The target is the TFIIS central domain of rat transcription elongation factor A protein 2.

Target sequence: VRNKCREMLTLALQTDHDHVAVGVSCEHLSSQIEECIFLDVGNTDMKYKNRVRSRISNLKDAKNPGLRRNVLCGAITPQQIAVMTSEEMASDELKEIRKAMTKEAIREHQMARTGGT

Starting binder: LRAVRRRILRIGLREARRVGLEIALRKNPEDKAKLSDSQKAIVIRRAVRLARRELRKVPGVSKADKASLRTHIEVDIEFFVAFELEDYLAQILN

The two are predicted to dock like this:
Amino acid sequence: VRNKCREMLTLALQTDHDHVAVGVSCEHLSSQIEECIFLDVGNTDMKYKNRVRSRISNLKDAKNPGLRRNVLCGAITPQQIAVMTSEEMASDELKEIRKAMTKEAIREHQMARTGGT
Amino acid sequence: LRAVRRRILRIGLREARRVGLEIALRKNPEDKAKLSDSQKAIVIRRAVRLARRELRKVPGVSKADKASLRTHIEVDIEFFVAFELEDYLAQILN
């Protein structure tokens, strides 16, 4: 789990090749970010995964290219980005989708989509 | 925008489950619920392609908002395939 998250964070940092001009090791930076998240949460369960997903989504988001650039240049440290929590808003809805999937996933994909009500 | 994200994500995840199951049943004779990295990449690409197509059809959303939604939806699909799809396949194949 942790290694996969580090790979995904590395790719997020490399979005639009912004890392090339800075000359930073995205693999090292992603490892630092992931380690800070793991130490803050204490495990690799759903809260950890949601935190990592939130960081990846925001690092890749074209509406906020400054976040990625600030992390690459060191203006935002791994410790800071790891604990920024404002991006967790979508996780509750994803949990409801996943719950609907377990009801009758084999037969009724339509129920999984509607059973979330 | 949250409702659009949720609707398009549901479509993408349905496609990821459909393609994942197709691959599992057809290509993985010994451990049907286990997918290789290349098989996971196929699932992601198919699910993302469908999600992008459906998002493009949504009226009343700016170009910038669609680009942001696409990014978030694609990461959601990637996480599902990486960490949840195999568990789903194991449940329905057992």
């Amino acid at each position: 789990v942790r290694n996969k998250c580090r790979e995904m964070l590395t790719l997020a940092l490399q979005t639009d090749h912004d890392h090339v001009a800075v000359g930073v090791s995205c693999e090292h930076l992603s490892s630092q970010i992931e380690e800070c998240i793991f130490l803050d949460v204490g495990n690799t369960d759903m809260k950890y995964k949601n935190r990592v997903r939130s960081r990846i989504s925001n690092l890749k988001d074209a509406k906020n290219p400054g976040l990625r650039r600030n992390v690459l240049c060191g203006a935002i440290t791994p410790q800071q980005i790891a604990v920024m929590t404002s991006e967790e808003m979508a996780s509750d809805e994803l949990k409801e989708i996943r719950k609907a999937m377990t009801k009758e996933a084999i037969r009724e994909h339509q129920m999984a989509r509607t059973g979330g009500t | 925008l949250r409702a659009v994200r949720r609707r398009i994500l549901r479509i993408g995840l349905r496609e990821a489950r459909r393609v994942g199951l197709e691959i599992a049943l057809r290509k993985n004779p010994e451990d049907k619920a286990k997918l290789s990295d290349s098989q996971k990449a196929i699932v992601i690409r198919r699910a993302v392609r469908l999600a992008r197509r459906e998002l493009r059809k949504v009226p009343g959303v700016s170009k910038a908002d669609k680009a942001s939604l696409r990014t978030h939806i694609e990461v959601d699909i990637e996480f599902f395939v990486a960490f949840e799809l195999e568990d789903y396949l194991a449940q329905i194949l057992n």

All structures and binding effects here are computed predictions, which only experiments could confirm.

## Round 1: H72F/A82H

On the binder's third helix, H72 rests against target S57 and hydrogen-bonds to target D61, while A82 touches target K4. What does H72F/A82H do?

Result: The design is predicted to bind better and becomes the baseline. F72 gives up the hydrogen bond but lies across target S57, N58 and D61, and H82 still meets K4. Broader packing by the phenyl ring may explain the gain, though this round cannot separate the two mutations.

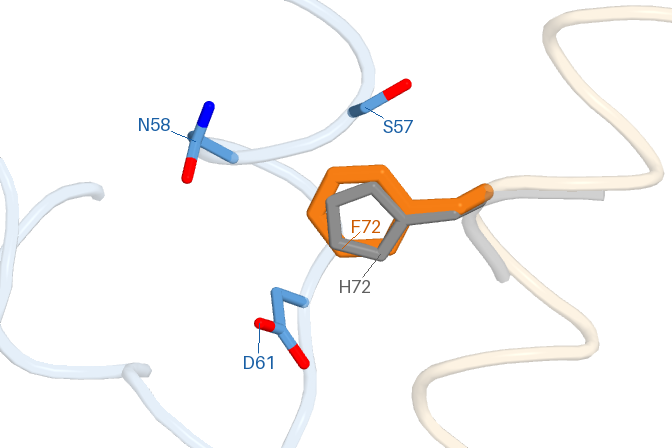
H72F beside target S57, N58 and D61, with the old side chain gray, the new one orange and target residues blue. Here and below, any dashes link polar atoms that lie close in one sampled model; the description keeps to bonds found in a majority of the models.

## Round 2: V75E

Binder V75, on helix 3, sits against target I56. How does V75E fare?

Result: The modelled interaction gets much weaker, with no reliable placement of the binder, so valine stays. Burying a charge against isoleucine is probably costly.

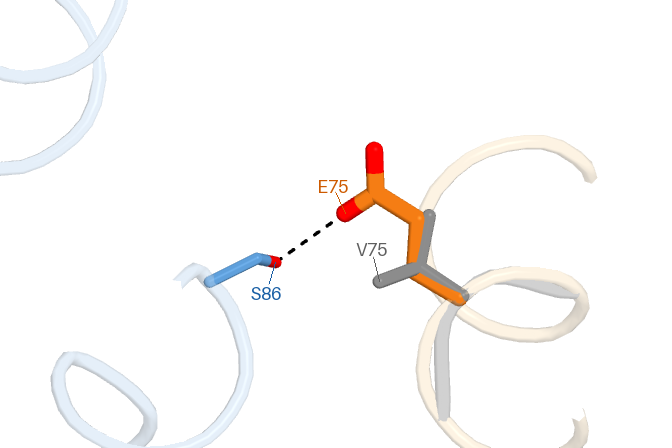
V75E and target S86, with the old binder overlaid on the new pose.

## Round 3: S68N/E78W

Along helix 3, S68 hydrogen-bonds to target D61 and touches K63, while binder E78 contacts target M8. What follows from S68N/E78W?

Result: The pair is expected to hurt badly and is dropped. No convincing complex emerges. Asparagine may spoil the hydrogen bond, or tryptophan may be too bulky.

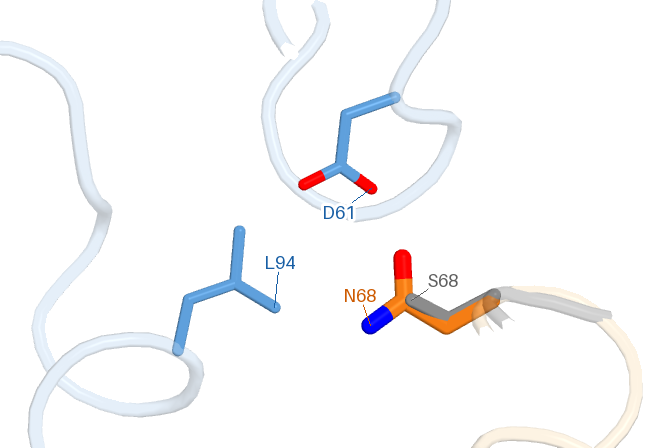
S68N with target D61 and L94, the two binders superimposed.

## Round 4: A67R/I92V

Neither A67 nor I92, both on binder helix 3, consistently touches the target. Does A67R/I92V matter?

Result: It is predicted to strengthen binding slightly, and both mutations join the baseline. R67 reaches target A62, while V92 makes no lasting contact. Arginine's length plausibly helps, but its share is not isolated.

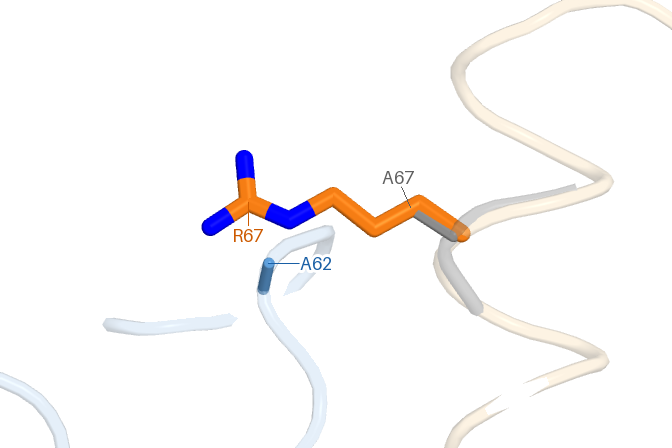
A67R beside target A62.

## Round 5: P29S

P29 lies in a binder loop without a stable target contact. What happens with the more flexible serine of P29S?

Result: Predicted binding is about the same, and proline stays. S29 finds no partner either, and binder F72 loses its contact with target N58 at little apparent cost.

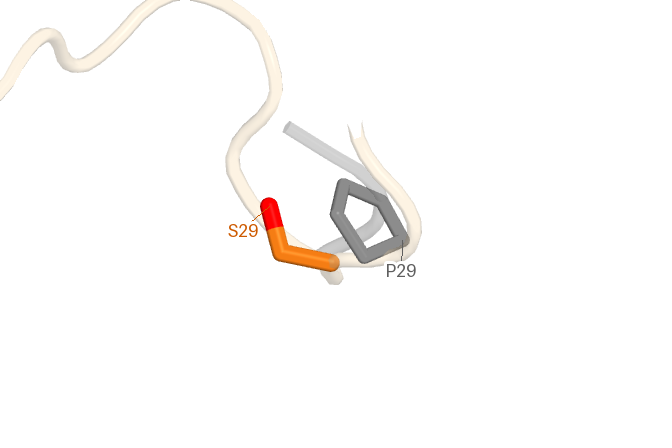
P29S, with no target residue near enough to draw.

## Round 6: F72L/D76Q

Binder F72 covers target S57, N58 and D61, and binder D76 forms a salt bridge with target R53. What does F72L/D76Q bring?

Result: The pair is expected to reduce affinity and is not kept. L72 only grazes S57 and Q76 hardly reaches R53, although binder V75 now touches that arginine. Losing the flat ring, the charge pair or both is the likely cause.

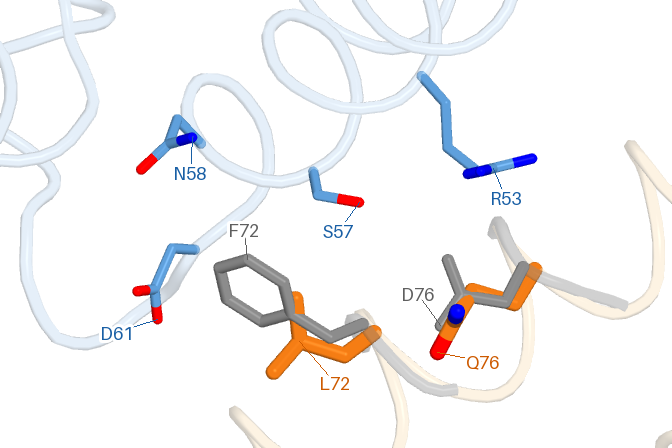
F72L/D76Q with target R53, S57, N58 and D61.

## Round 7: R70L

Binder R70 is on helix 3 but has no regular partner on the target. Does R70L change anything?

Result: The modelled interaction gets stronger, and L70 enters the baseline. It has no regular partner either, so contacts do not explain the gain. Leucine might steady the binder's own fold.

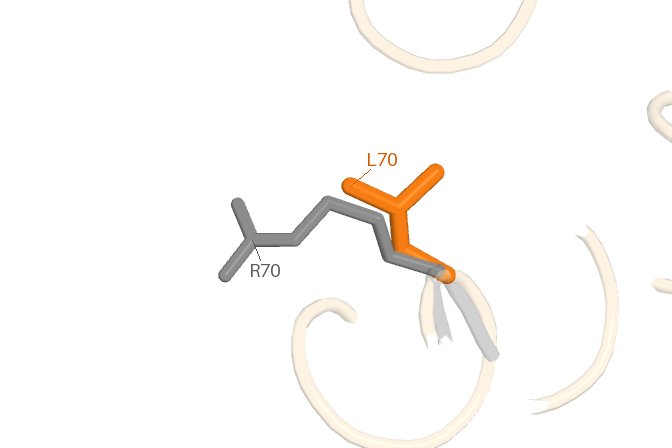
R70L, with no target residue within drawing range.

## Round 8: A64S

Binder A64, on helix 3, just brushes target K63. What does the hydroxyl added by A64S do?

Result: Expected affinity hardly moves, and alanine remains. S64 brushes K63 just as lightly, suggesting the hydroxyl finds little to do. Elsewhere, binder D76 adds packing against target R53.

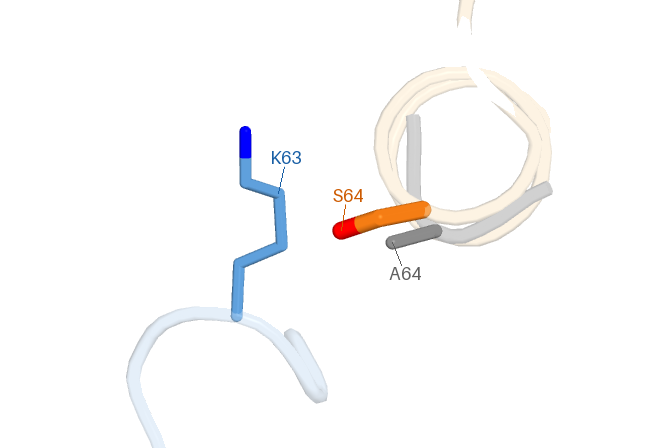
A64S beside target K63.

## Round 9: R67A/H82Q

Binder R67 touches target A62, and binder H82 touches target K4. How does R67A/H82Q compare?

Result: It is predicted to bind slightly worse, so the baseline holds. Q82 still meets K4, but A67 no longer reaches A62. This fits a small benefit from arginine, although a second mutation again clouds the comparison.

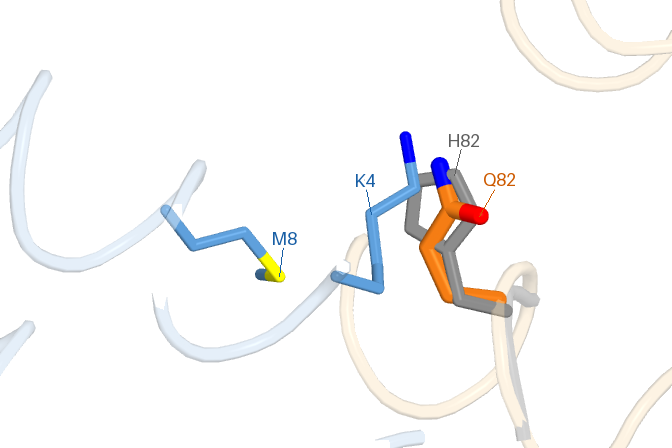
H82Q with target K4 and M8.

## Round 10: F72H

Binder F72 lies over target S57, N58 and D61. What if F72H alone restores the original histidine?

Result: The reversal is predicted to weaken binding, and phenylalanine stays. H72 touches S57 and regains the hydrogen bond to D61, but no longer packs against N58 or D61. Broad ring contact appears to be worth more than that bond.

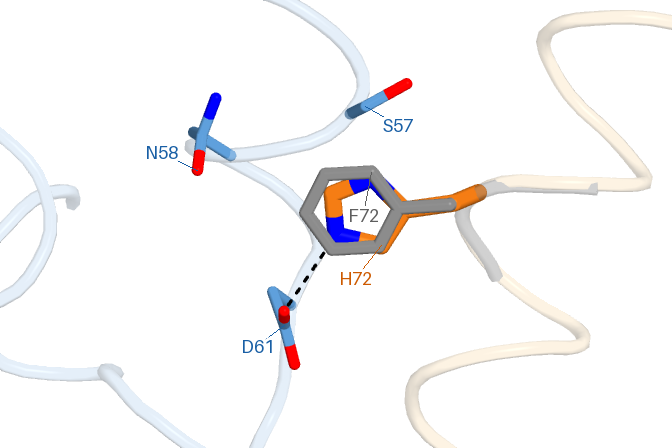
F72H with target S57, N58 and D61.

## Round 11: T71H/H82W

On binder helix 3, T71 leans on target K60 and H82 on target K4. What comes of the larger side chains in T71H/H82W?

Result: The pair is expected to reduce affinity sharply and is discarded. H71 keeps the K60 contact and adds a backbone hydrogen bond with it, while W82 touches target K4 and M8. Binder F72 also gains K60.

However, binder S68 exchanges its D61 hydrogen bond and K63 contact for packing and a backbone hydrogen bond at target A62, which binder R67 loses. The added bulk may shift the helix into a poorer fit despite the new contacts.

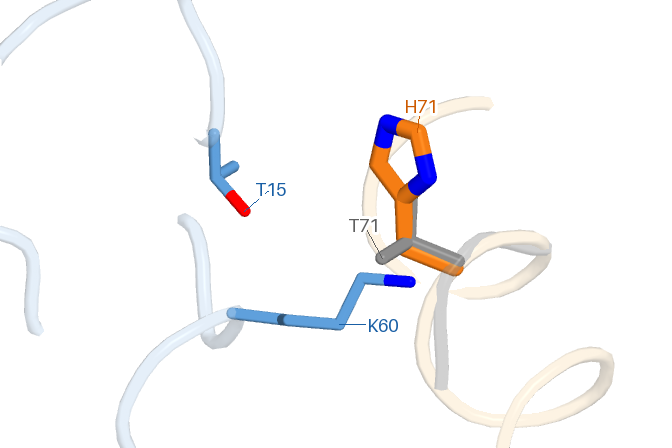
T71H with target T15 and K60, the two binders superimposed.

## Round 12: V75N/F79T

Binder V75 contacts target I56 and S57. One turn along, F79 nestles among target C5, M8, K49, V52, R53 and I56. What does V75N/F79T do?

Result: The design is predicted to bind far worse, and the baseline stands. Its placement becomes uncertain, probably because these polar replacements strip away the interface's hydrophobic centre.

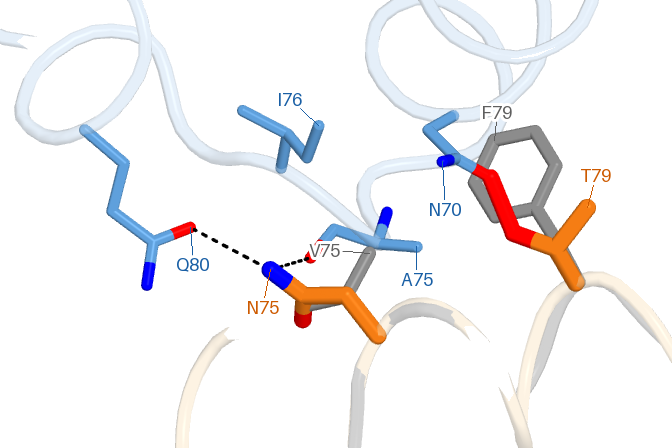
V75N/F79T with target N70, A75, I76 and Q80, the two binders superimposed.

## Round 13: F72Y

Binder F72 meets target S57, N58 and D61 without hydrogen bonds. What does the hydroxyl of F72Y contribute?

Result: The modelled interaction is about as strong as before, so F72 remains. Y72 keeps the packing and hydrogen-bonds to N58 and D61, while binder H82 gains target M8. The new bonds may merely repay the cost of displacing water.

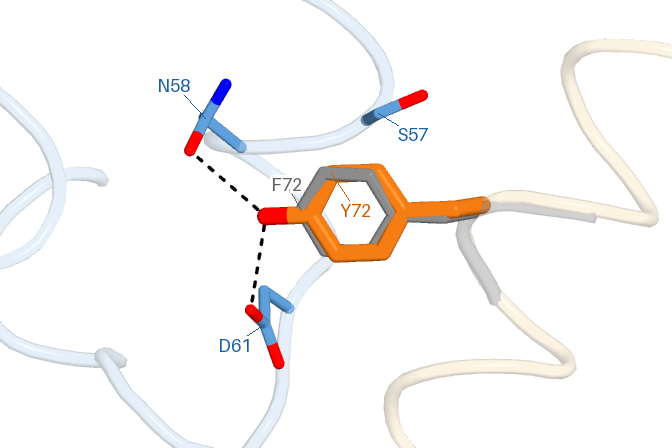
F72Y with target S57, N58 and D61.

## Round 14: V75W/D76Q

Binder V75 fits against target I56 and S57, and binder D76 pairs with target R53. Where does V75W/D76Q lead?

Result: It is predicted to weaken binding greatly and is set aside. No dependable binding arrangement appears. Tryptophan may overfill valine's space, and glutamine cannot keep the salt bridge.

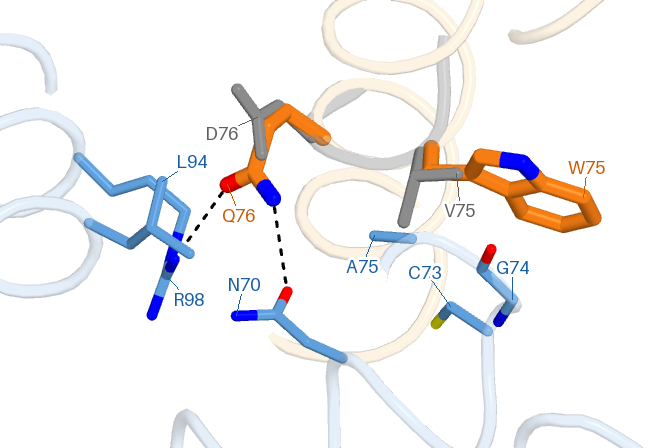
V75W/D76Q with target N70, C73, G74, A75, L94 and R98, the two binders superimposed.

## Round 15: E54Y

E54, on binder helix 2, makes no persistent target contact. Does E54Y make a difference?

Result: It is expected neither to help nor to hurt appreciably, and is not adopted. Y54 does not engage the target either, which may be why. Binder R67 loses target A62, suggesting that contact is minor.

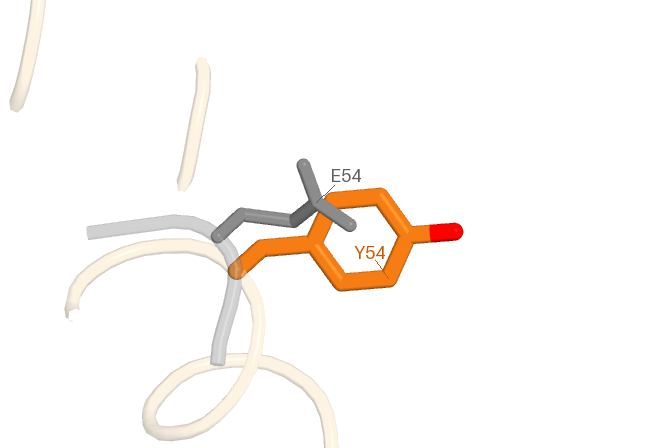
E54Y, with no target residue close enough to show.

## Round 16: V75H/F83Y

Binder V75 touches target I56 and S57, while F83, further along helix 3, lies against target V1, K4, C5 and K49. How does V75H/F83Y fare?

Result: The modelled interaction gets far weaker, and neither mutation is kept. The binder has no trustworthy position on the target. Both mutations add size and polarity where snug nonpolar packing seems preferred.

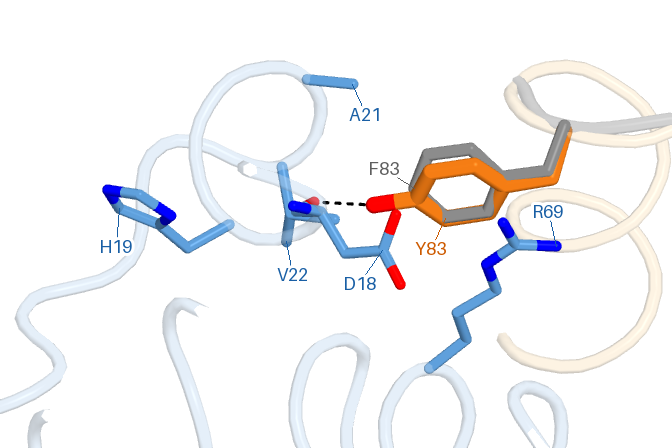
F83Y with target D18, H19, A21, V22 and R69, the two binders superimposed.

## Round 17: S68T

Binder S68 hydrogen-bonds to target D61 and rests against K63. What does the extra methyl group of S68T do?

Result: Predicted affinity is essentially unchanged, and serine stays. T68 packs against D61 instead of K63, while binder A64 gains contact with K63. The hydrogen bond survives, which probably explains the tolerance.

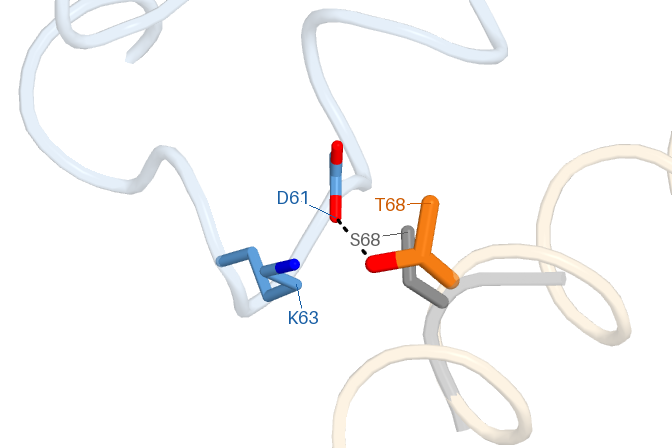
S68T with target D61 and K63.

## Round 18: F79Q/F83Y

Binder F79 sits among target C5, M8, K49, V52, R53 and I56, and binder F83 covers target V1, K4, C5 and K49. What happens with F79Q/F83Y?

Result: The pair is expected to hurt severely, leaving the baseline in place. The complex cannot be modelled with confidence. Polar groups probably suit this patch poorly, though neither mutation is tested alone.

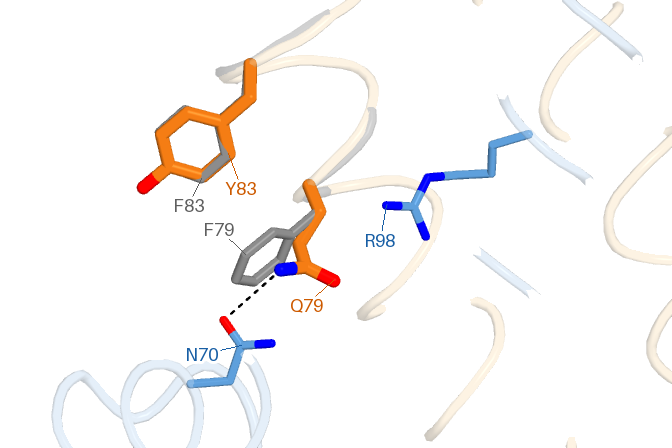
F79Q/F83Y with target N70 and R98, the two binders superimposed.

## What the predictions favor

The best design carries A67R/R70L/H72F/A82H/I92V. It is predicted to bind far better than the start, with moderate confidence in its modelled interface.

Final binder: LRAVRRRILRIGLREARRVGLEIALRKNPEDKAKLSDSQKAIVIRRAVRLARRELRKVPGVSKADKRSLLTFIEVDIEFFVHFELEDYLAQVLN

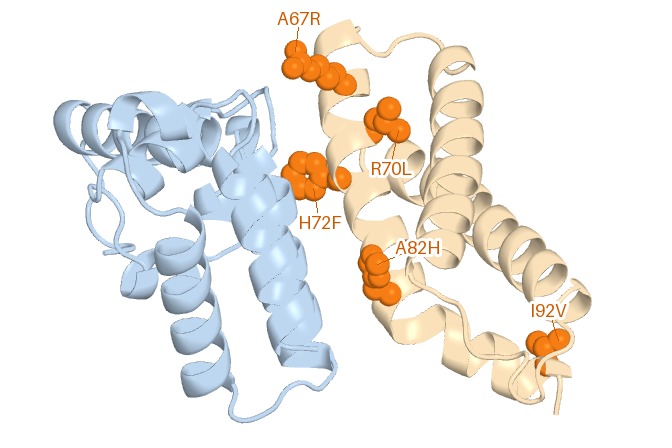
The final complex, with the target pale blue, the binder pale orange and side chains that differ from the start as orange spheres.

The predictions favor a binder whose third helix presents a nonpolar centre: compact V75 against target I56, F79 among target M8, V52 and I56, and F83 beside target V1 and C5. At binder position 72, they favor phenylalanine or tyrosine over histidine, spread across target S57, N58 and D61.

Around that centre, the favored design pairs binder D76 with target R53 and binder D65 with target K63, and offers target D61 a serine or threonine hydroxyl from position 68. Binder R67 may add a little, and L70 is expected to enhance affinity without steady target contact.

The predictions argue against a negative charge at binder position 75. On the evidence of paired mutations only, they also discourage bulky or polar residues there, more polar ones at 79 and 83, removing the charge at 76, and enlarging 71 and 82, or 68 and 78, together. They favor preserving the close nonpolar fit over simply adding hydrogen bonds.